Shaping a minibinder against RidA

The starting design is a helical, 66-residue minibinder that rests its first helix and a later loop against a helix and neighbouring loops of its target, the enamine deaminase RidA.

Target sequence: MTAKRTLVSSGSDFESTVGYSRAVRIGAHVAVAGTTGNGPTGDIAAQTRDALRRIEIALHEAGATLADVIRTRIFVTDISRWREVGAVHAEVFGDIRPVATMVEVAALIAPELMVEIEADAYVAS

Starting binder: RYSLPSIVAIYVYYKNDPEKMKEIKEDLKEYQREGESIEDLAEELSKAFKLLTKEEFKEMIREILQ

Co-folded model of the target and the binder:
Amino acid sequence: MTAKRTLVSSGSDFESTVGYSRAVRIGAHVAVAGTTGNGPTGDIAAQTRDALRRIEIALHEAGATLADVIRTRIFVTDISRWREVGAVHAEVFGDIRPVATMVEVAALIAPELMVEIEADAYVAS
Amino acid sequence: RYSLPSIVAIYVYYKNDPEKMKEIKEDLKEYQREGESIEDLAEELSKAFKLLTKEEFKEMIREILQ
Repeated sequence: MTAKRTLVSSGSDFESTVGYSRAVRIGAHVAVAGTTGNGPTGDIAAQTRDALRRIEIALHEAGATLADVIRTRIFVTDISRWREVGAVHAEVFGDIRPVATMVEVAALIAPELMVEIEADAYVAS
Repeated sequence: RYSLPSIVAIYVYYKNDPEKMKEIKEDLKEYQREGESIEDLAEELSKAFKLLTKEEFKEMIREILQ
């Protein structure tokens, strides 16, 4: 029997134009799309925190929680500030401890954006 | 009607959609008519989400109800 595929949408015109979902769930596995966060320009920690808040909401819509997260991937425009991003990640995931990647990228979709995060979760029964 | 967590998702993702915002406002009023205070609703939500506080949910609910 094929596991059901559930799509979570944020209702963004960008999602329909580009052809992607906020999150996708198949069985126990949830994938959350790359997510940026609101925050003052230059405040990478605030942007990180807001991105993770949005990821939590998407996880919940897919029937998962932050505790189900097994992997994060973090894309930054300035890797020298990794400690600011890492401190927020530790606040959120300190007891969950997913595997993680953080790398520098040349740009995100808008110049004021400093961080984008994607996450995978697995909902154990 | 929407569950409380779905109301949060709609507020965050569909804030600029007047029909969605009207729907969640009406749903919140229905919760209030059933005896749920803003404090009660925010307390329930704060147990479901790690990264938003009870005070943030109270502000969100007040904004929706305006």

On the binder's first helix, Val8, Val12 and Tyr13 gather around target Ile57, while Tyr14 reaches the target's Ser9 to Gly11 loop. Binder Phe49 and Leu51 lie beside target Glu56. Every structure and binding effect here is computed, not measured. In each round, a script makes substitutions in the reference, the best binder so far.

Q: Round 1 tries Tyr13Phe and Leu52Ile. Tyr13 contacts target Ser10, Arg22 and Ile57 and hydrogen-bonds to the Arg54 backbone; binder Leu52 grazes target Glu56. What happens?

A: Predicted affinity rises sharply, and this becomes the reference. Phe13 trades the hydrogen bond for packing against target Arg54 and Ala58, and Ile52 meets target Ile57. Better nonpolar packing probably helps, though either substitution could be responsible.

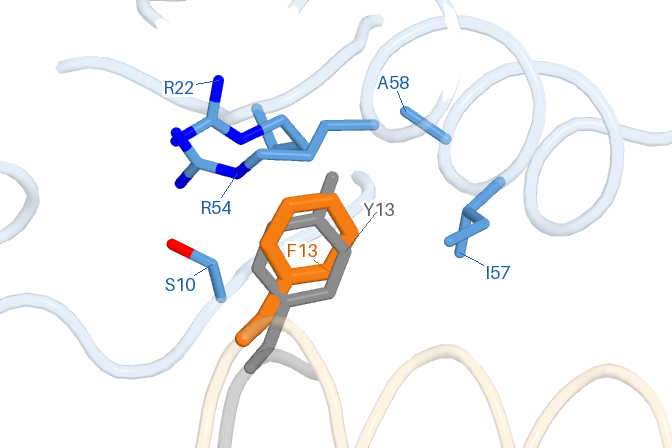
Tyr13Phe, with the old side chain gray, the new one orange, and target Ser10, Arg22, Arg54, Ile57 and Ala58 blue. These views use one predicted model apiece and draw its polar contacts as dashes; the description keeps to bonds found in a majority of the models.

Q: Binder Phe13 and Ile52 both touch target Ile57. What do Phe13Trp and Ile52Lys do in round 2?

A: Predicted binding is much weaker, with no reliable placement. Tryptophan may be too bulky, or lysine too polar for this patch.

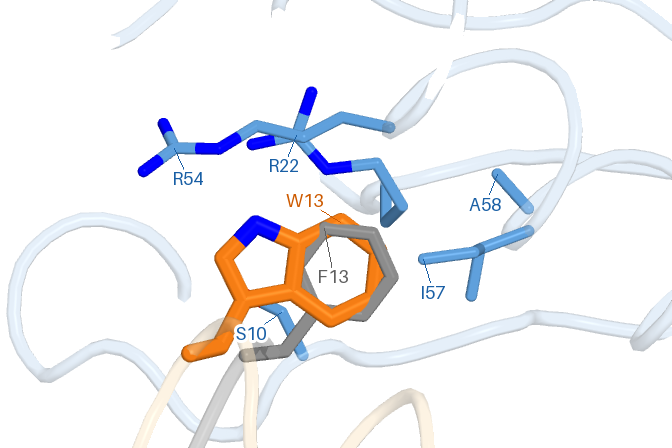
Phe13Trp beside target Arg22, Arg54 and Ile57.

Q: Round 3 pairs Phe13Tyr, at that same site, with Ala48Gln, where alanine's backbone hydrogen-bonds to target His60. How does it fare?

A: The modelled interface deteriorates. Tyr13 regains its bond to target Arg54 but loses packing there and on Ala58, while Gln48 only brushes target Glu56 and His60. Either loss could matter.

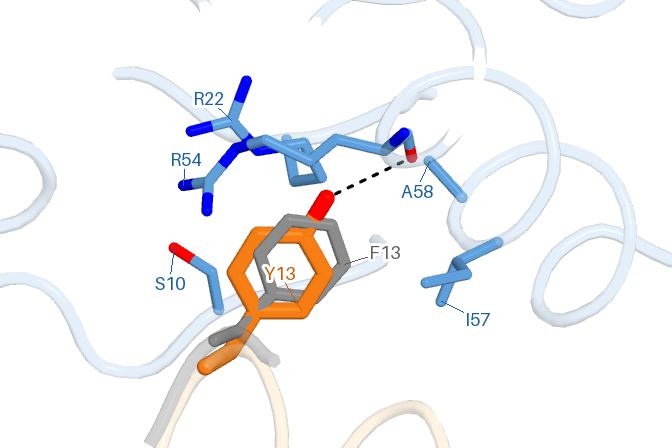
Phe13Tyr among target Arg54, Ile57 and Ala58.

Q: What about Phe13Gln and Ile52Asp in round 4, again replacing neighbours of target Ile57?

A: Predicted affinity falls steeply, and the binder's position becomes uncertain. Polar side chains are probably poor cover for this hydrophobic surface.

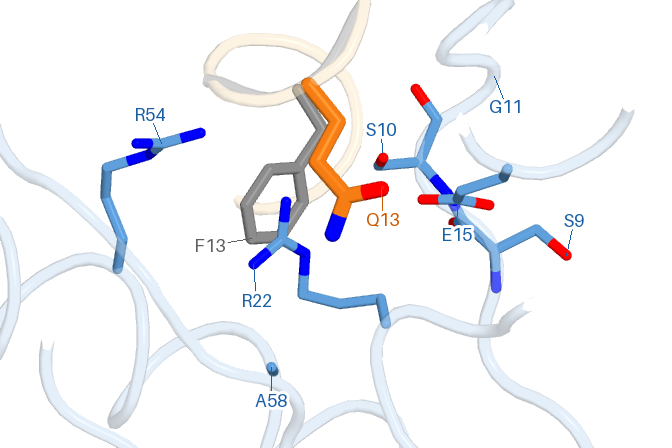
Phe13Gln, overlaid on the reference pose, near target Ser10, Arg22 and Arg54.

Q: Round 5 brings Tyr14Glu and Ala48Asp. Tyr14 hydrogen-bonds to the backbone of target Ser9 and Gly11, and Ala48 to target His60. What follows?

A: Predicted binding is weaker. Glu14 bonds to target Ser10 and Ser12 but sits near target Glu15, suggesting charge repulsion. Asp48 touches target His60 without the hydrogen bond.

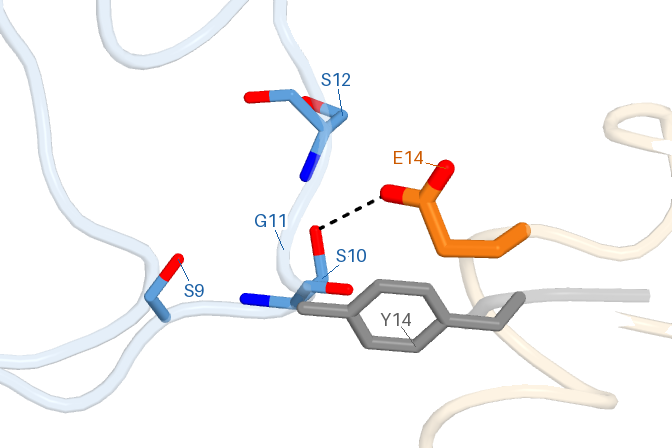
Tyr14Glu along the target loop from Ser9 to Ser12.

Q: Round 6 tests Val12Ile and Leu51Val. Val12 touches target Ile57, and Leu51 nestles among target Leu52, Arg53, Glu56, Leu66 and Val92. What is the effect?

A: The modelled interface deteriorates badly, leaving no dependable pose. Valine may be too short to fill leucine's place, although Ile12 could also contribute.

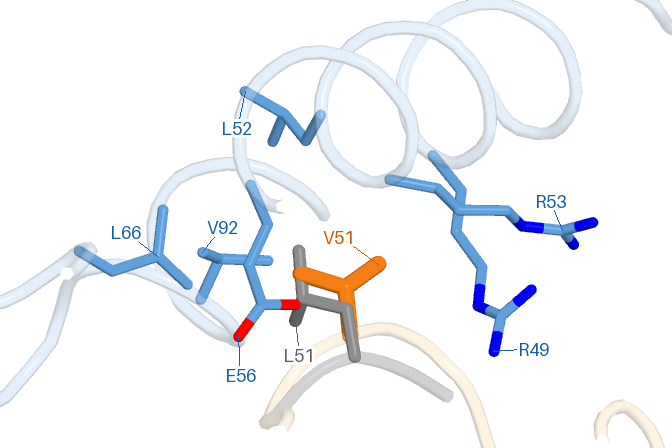
Leu51Val amid target Leu52, Leu66 and Val92.

Q: In round 7, Phe13Tyr alters the ring against target Ile57, and Ala48Arg the residue bonded to target His60. Which way does it go?

A: Predicted affinity falls a long way. Arg48 keeps the backbone bond, but Tyr13 loses packing on target Arg54, Ile57 and Ala58, and Tyr14 lets go of target Ser9. The added hydroxyl may shift the first helix.

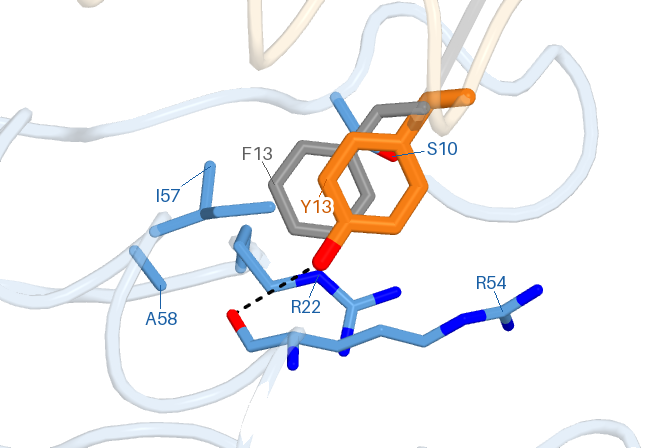
Phe13Tyr with target Ser10, Arg22 and Arg54.

Q: Tyr14 lies along target Ser9 to Gly11, and binder Phe49 covers target Glu56, Ile57 and His60. What comes of Tyr14Ser and Phe49Arg in round 8?

A: Predicted binding is far weaker, and no clear arrangement emerges. Removing both rings plausibly costs too much packing.

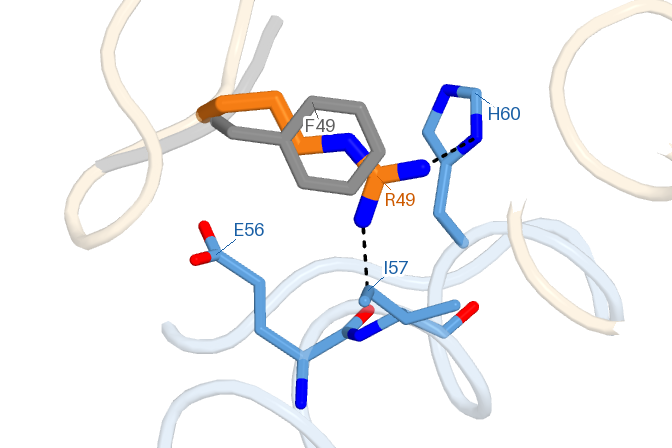
Phe49Arg facing target Glu56, Ile57 and His60.

Q: Round 9 makes Phe49Pro and Leu51Ile, both at residues lying against target Glu56. How does the design respond?

A: The modelled interface deteriorates severely, and its contacts cannot be trusted. Proline may distort the loop, and isoleucine's branch near the backbone may fit poorly.

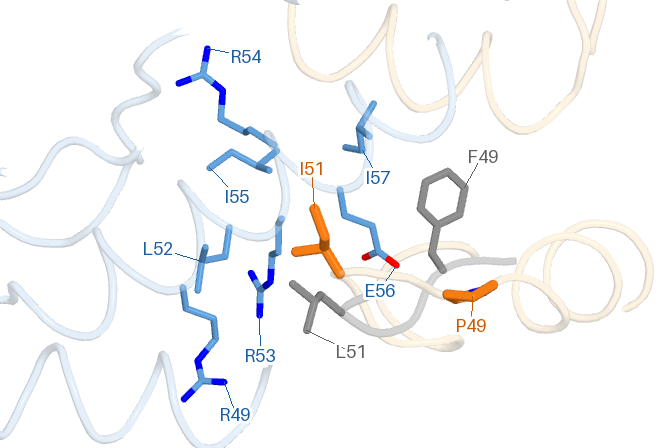
Phe49Pro and Leu51Ile, overlaid on the reference pose, by target Arg53, Glu56 and Ile57.

Q: Round 10 combines Ser6Asp with Phe13Tyr. Ser6 hydrogen-bonds to target Glu61, while Phe13 reaches target Ile57 and Ala58. What results?

A: Predicted affinity falls sharply. Asp6 probably repels target Glu61, and Tyr13 again gives up packing on the target helix.

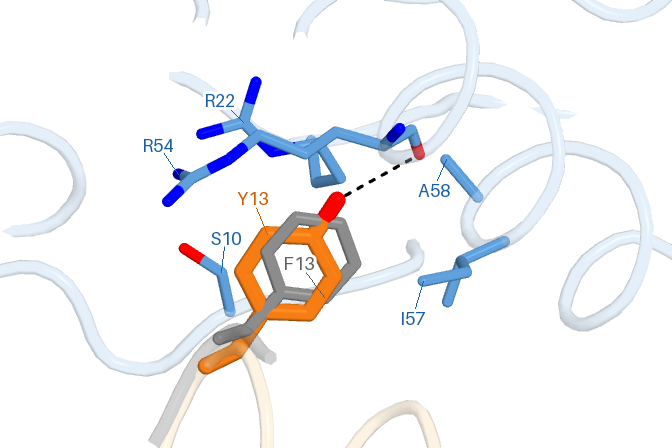
Phe13Tyr next to target Ser10, Arg54 and Ile57.

Q: Round 11 introduces Pro5Arg and Lys50His. Pro5 skims target Glu61; Lys50 touches target Leu66 and hydrogen-bonds with target Glu56 and Val92. What changes?

A: Predicted binding is much weaker. Arg5 makes only glancing contact, and His50 loses the bond to target Val92. These small differences do not readily explain so large a drop.

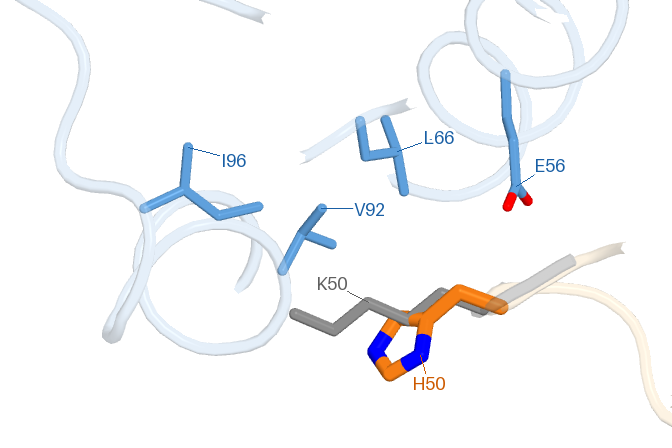
Lys50His near target Glu56, Leu66 and Val92.

Q: Ala9 touches target Glu61, and Tyr14 bonds to target Ser9 and Gly11. What do Ala9Leu and Tyr14Asn bring in round 12?

A: The modelled interface improves, and both substitutions carry forward. Leu9 adds contact with target Ser10 and Ile57, while Asn14 bonds to the backbone of target Ser10 and Ser12. Binder Phe13 exchanges target Ile57 and Ala58 for Thr35. Leucine likely fills spare room, while asparagine may suit the loop without adding charge.

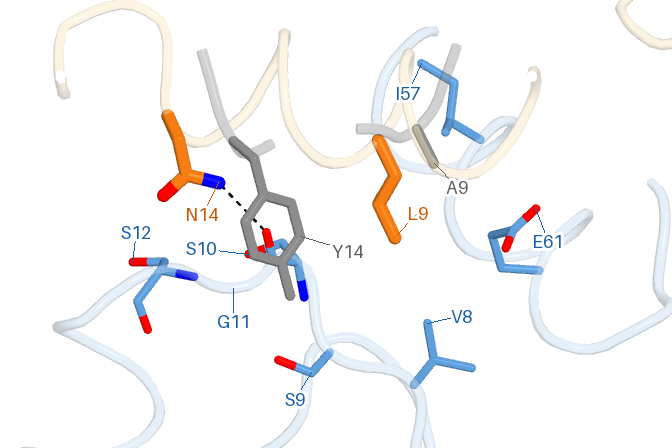
Ala9Leu and Tyr14Asn with target Ser10, Ser12, Ile57 and Glu61.

Q: Round 13 tries Leu51Gln and Glu56Val. Leu51 sits against target Leu66 and Val92, and binder Glu56 forms a salt bridge with target Arg53. What happens?

A: Predicted affinity falls heavily, with no convincing pose. A polar group in a greasy pocket and a lost charge pair are both plausible causes.

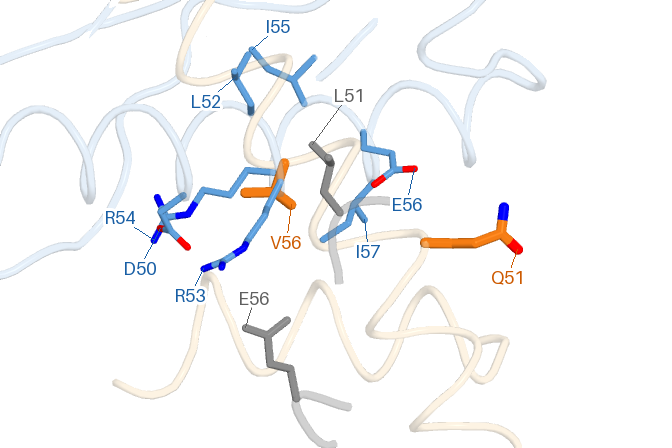
Leu51Gln and Glu56Val, overlaid on the reference pose, beside target Leu52, Arg53 and Glu56.

Q: Round 14 tests Phe13His and Lys50Arg. Phe13 contacts target Ser10, Arg22, Thr35 and Arg54; Lys50 meets target Glu56 and Leu66. How does the pair do?

A: Predicted binding is far weaker. Arg50 gains a salt bridge to target Asp95 and a bond to target Val92, but His13 retains only target Ser10. The lost packing may outweigh those gains.

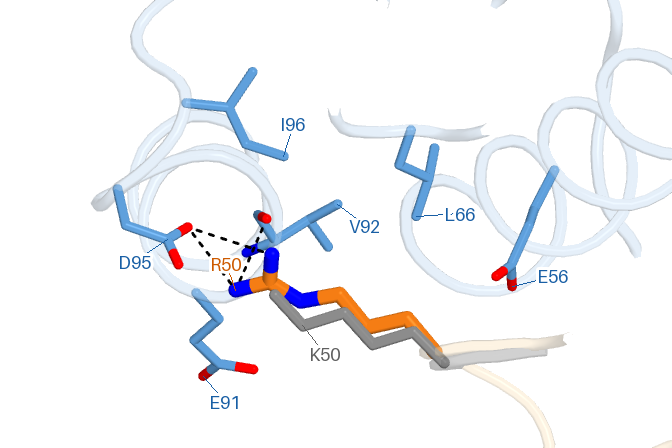
Lys50Arg with target Leu66, Val92 and Asp95.

Q: Ile10 grazes target Ser10, and Ala48 now only brushes target Glu56 and His60. What of Ile10Lys and Ala48Leu in round 15?

A: Predicted affinity rises, giving a new reference. Leu48 rests on target His60, Lys10 stays peripheral, and Leu9 gains target Arg22 and Ala58. The extra packing may outweigh losses such as Ser6's bond to target Glu61, though neither substitution is tested alone.

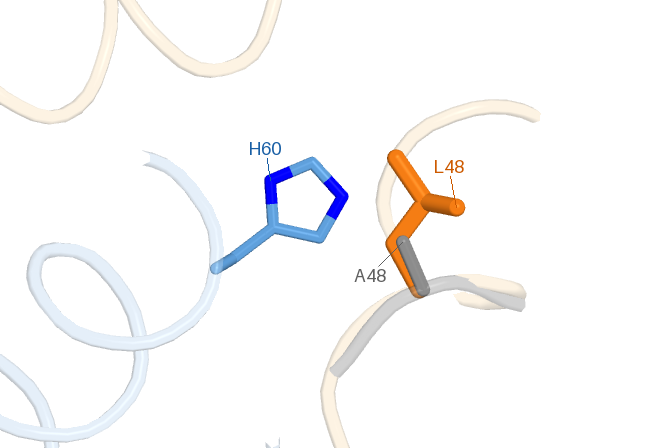
Ala48Leu beside target His60.

Q: Round 16 makes Lys15Ile and Ile52Val. Lys15 hardly reaches target Asn38, while Ile52 lies against target Arg53 and Ile57. What follows?

A: The modelled interface deteriorates greatly, and the binder cannot be placed reliably. Valine may cover too little surface, but there are no contacts to confirm this.

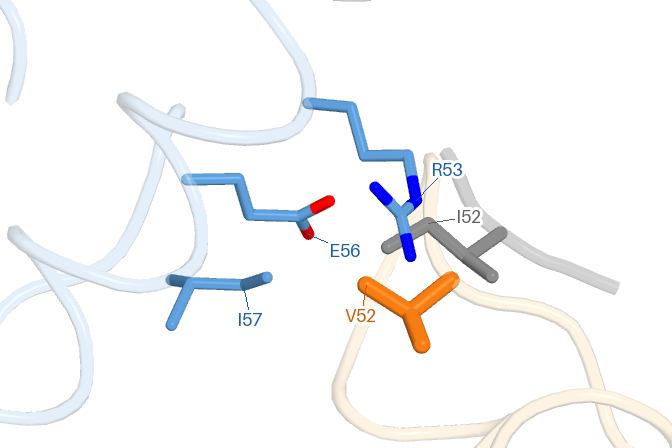
Ile52Val near target Arg53, Glu56 and Ile57.

Q: Round 17 applies Phe13Tyr, beside target Arg22 and Thr35, and Ile52Leu, beside target Arg53 and Ile57. Where does that lead?

A: Predicted binding is weaker. Binder Leu52 keeps isoleucine's partners, while Tyr13 hydrogen-bonds to target Arg22 and leaves Thr35. Binder Leu9 and Val12 lose packing, again suggesting that the hydroxyl unsettles the first helix.

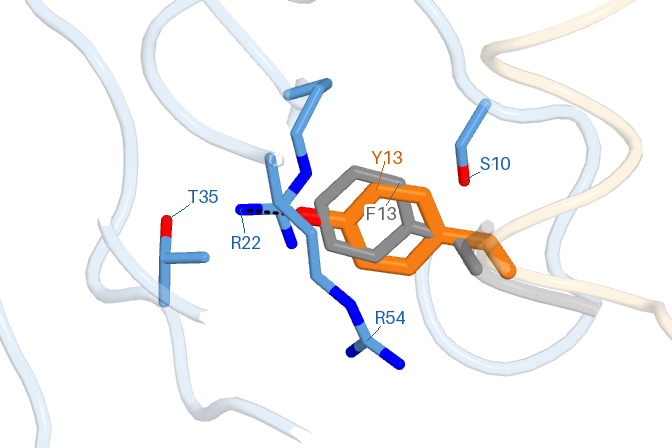
Phe13Tyr among target Ser10, Arg22, Thr35 and Arg54.

Q: Leu9 spans target Ser10, Arg22 and the helix around Ile57, and Leu51 occupies the hollow by target Leu66. What do Leu9Tyr and Leu51Arg do in round 18?

A: Predicted affinity falls steeply, and no pose is credible. Both replacements may be too large, and arginine brings charge to a largely nonpolar site.

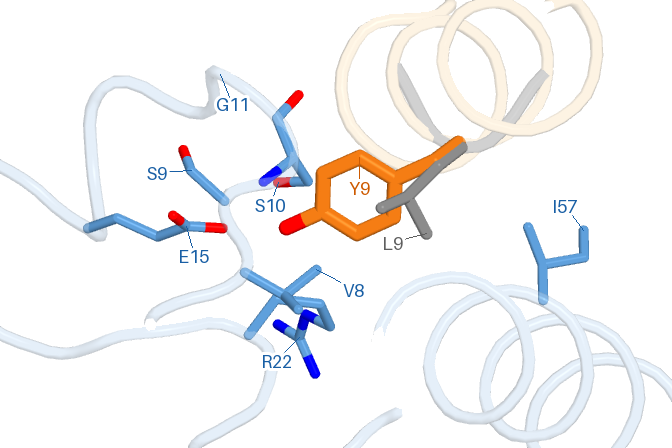
Leu9Tyr, overlaid on the reference pose, near target Ser10, Arg22 and Ile57.

Q: Round 19 pairs Lys20Glu with Glu56Asp. Lys20 bonds to target Gly11 and forms a salt bridge with target Asp13, as binder Glu56 does with target Arg53. What is the effect?

A: The modelled interface deteriorates. Both bridges and the hydrogen bond disappear, probably because Glu20 now shares its former partner's charge and Asp56 is too short.

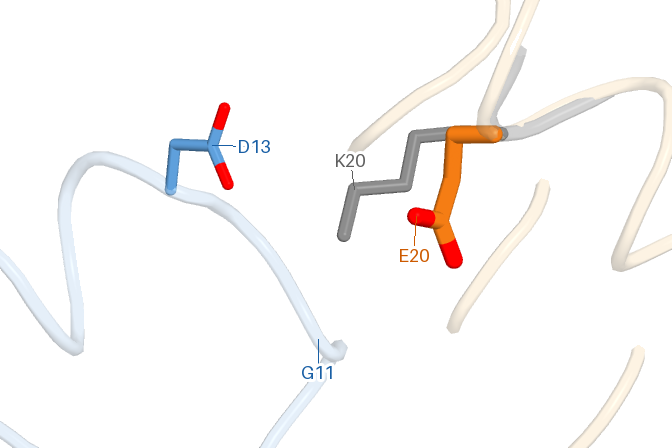
Lys20Glu by target Gly11 and Asp13.

The best design overall comes from round 15, with much stronger predicted binding than the start and a confidently modelled interface. It carries Ala9Leu, Ile10Lys, Tyr13Phe, Tyr14Asn, Ala48Leu and Leu52Ile.

Final binder: RYSLPSIVLKYVFNKNDPEKMKEIKEDLKEYQREGESIEDLAEELSKLFKLITKEEFKEMIREILQ

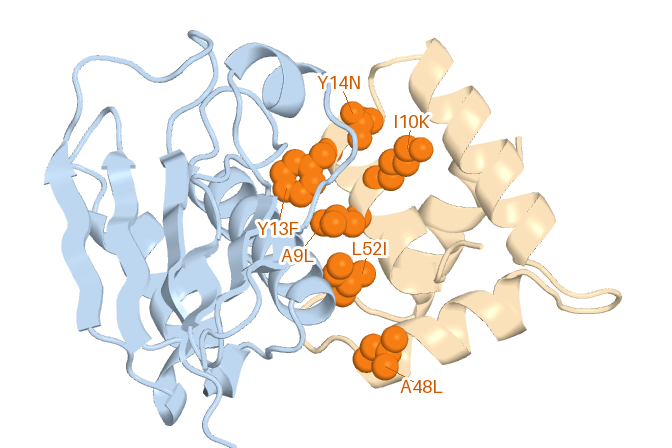
The whole final complex, with the target pale blue, the binder pale orange and side chains that differ from the start as orange spheres.

For this target, the predictions favor closely fitted hydrophobic side chains along its helix from Arg53 to Glu61. On the binder's first helix, that means Leu9, Val12 and Phe13. In the binder's second patch, it means Leu48 and Phe49 against target His60, Leu51 by target Leu66 and Val92, and Ile52 over target Ile57. Polar contacts complete the interface: neutral Asn14 bonds to the target's loop backbone, the backbone of binder residues 50 and 51 bonds to target Glu56, and binder Lys20 and Glu56 pair with target Asp13 and Arg53, respectively.

The predictions disfavor tyrosine, tryptophan or polar residues at binder position 13, even modest changes to binder Leu51, shorter or charged residues at position 52, and acidic groups near target Asp13, Glu15 or Glu61. Because the substitutions come in pairs, each preference is an inference, but designs that trade snug packing for an extra hydrogen bond repeatedly show weaker predicted binding.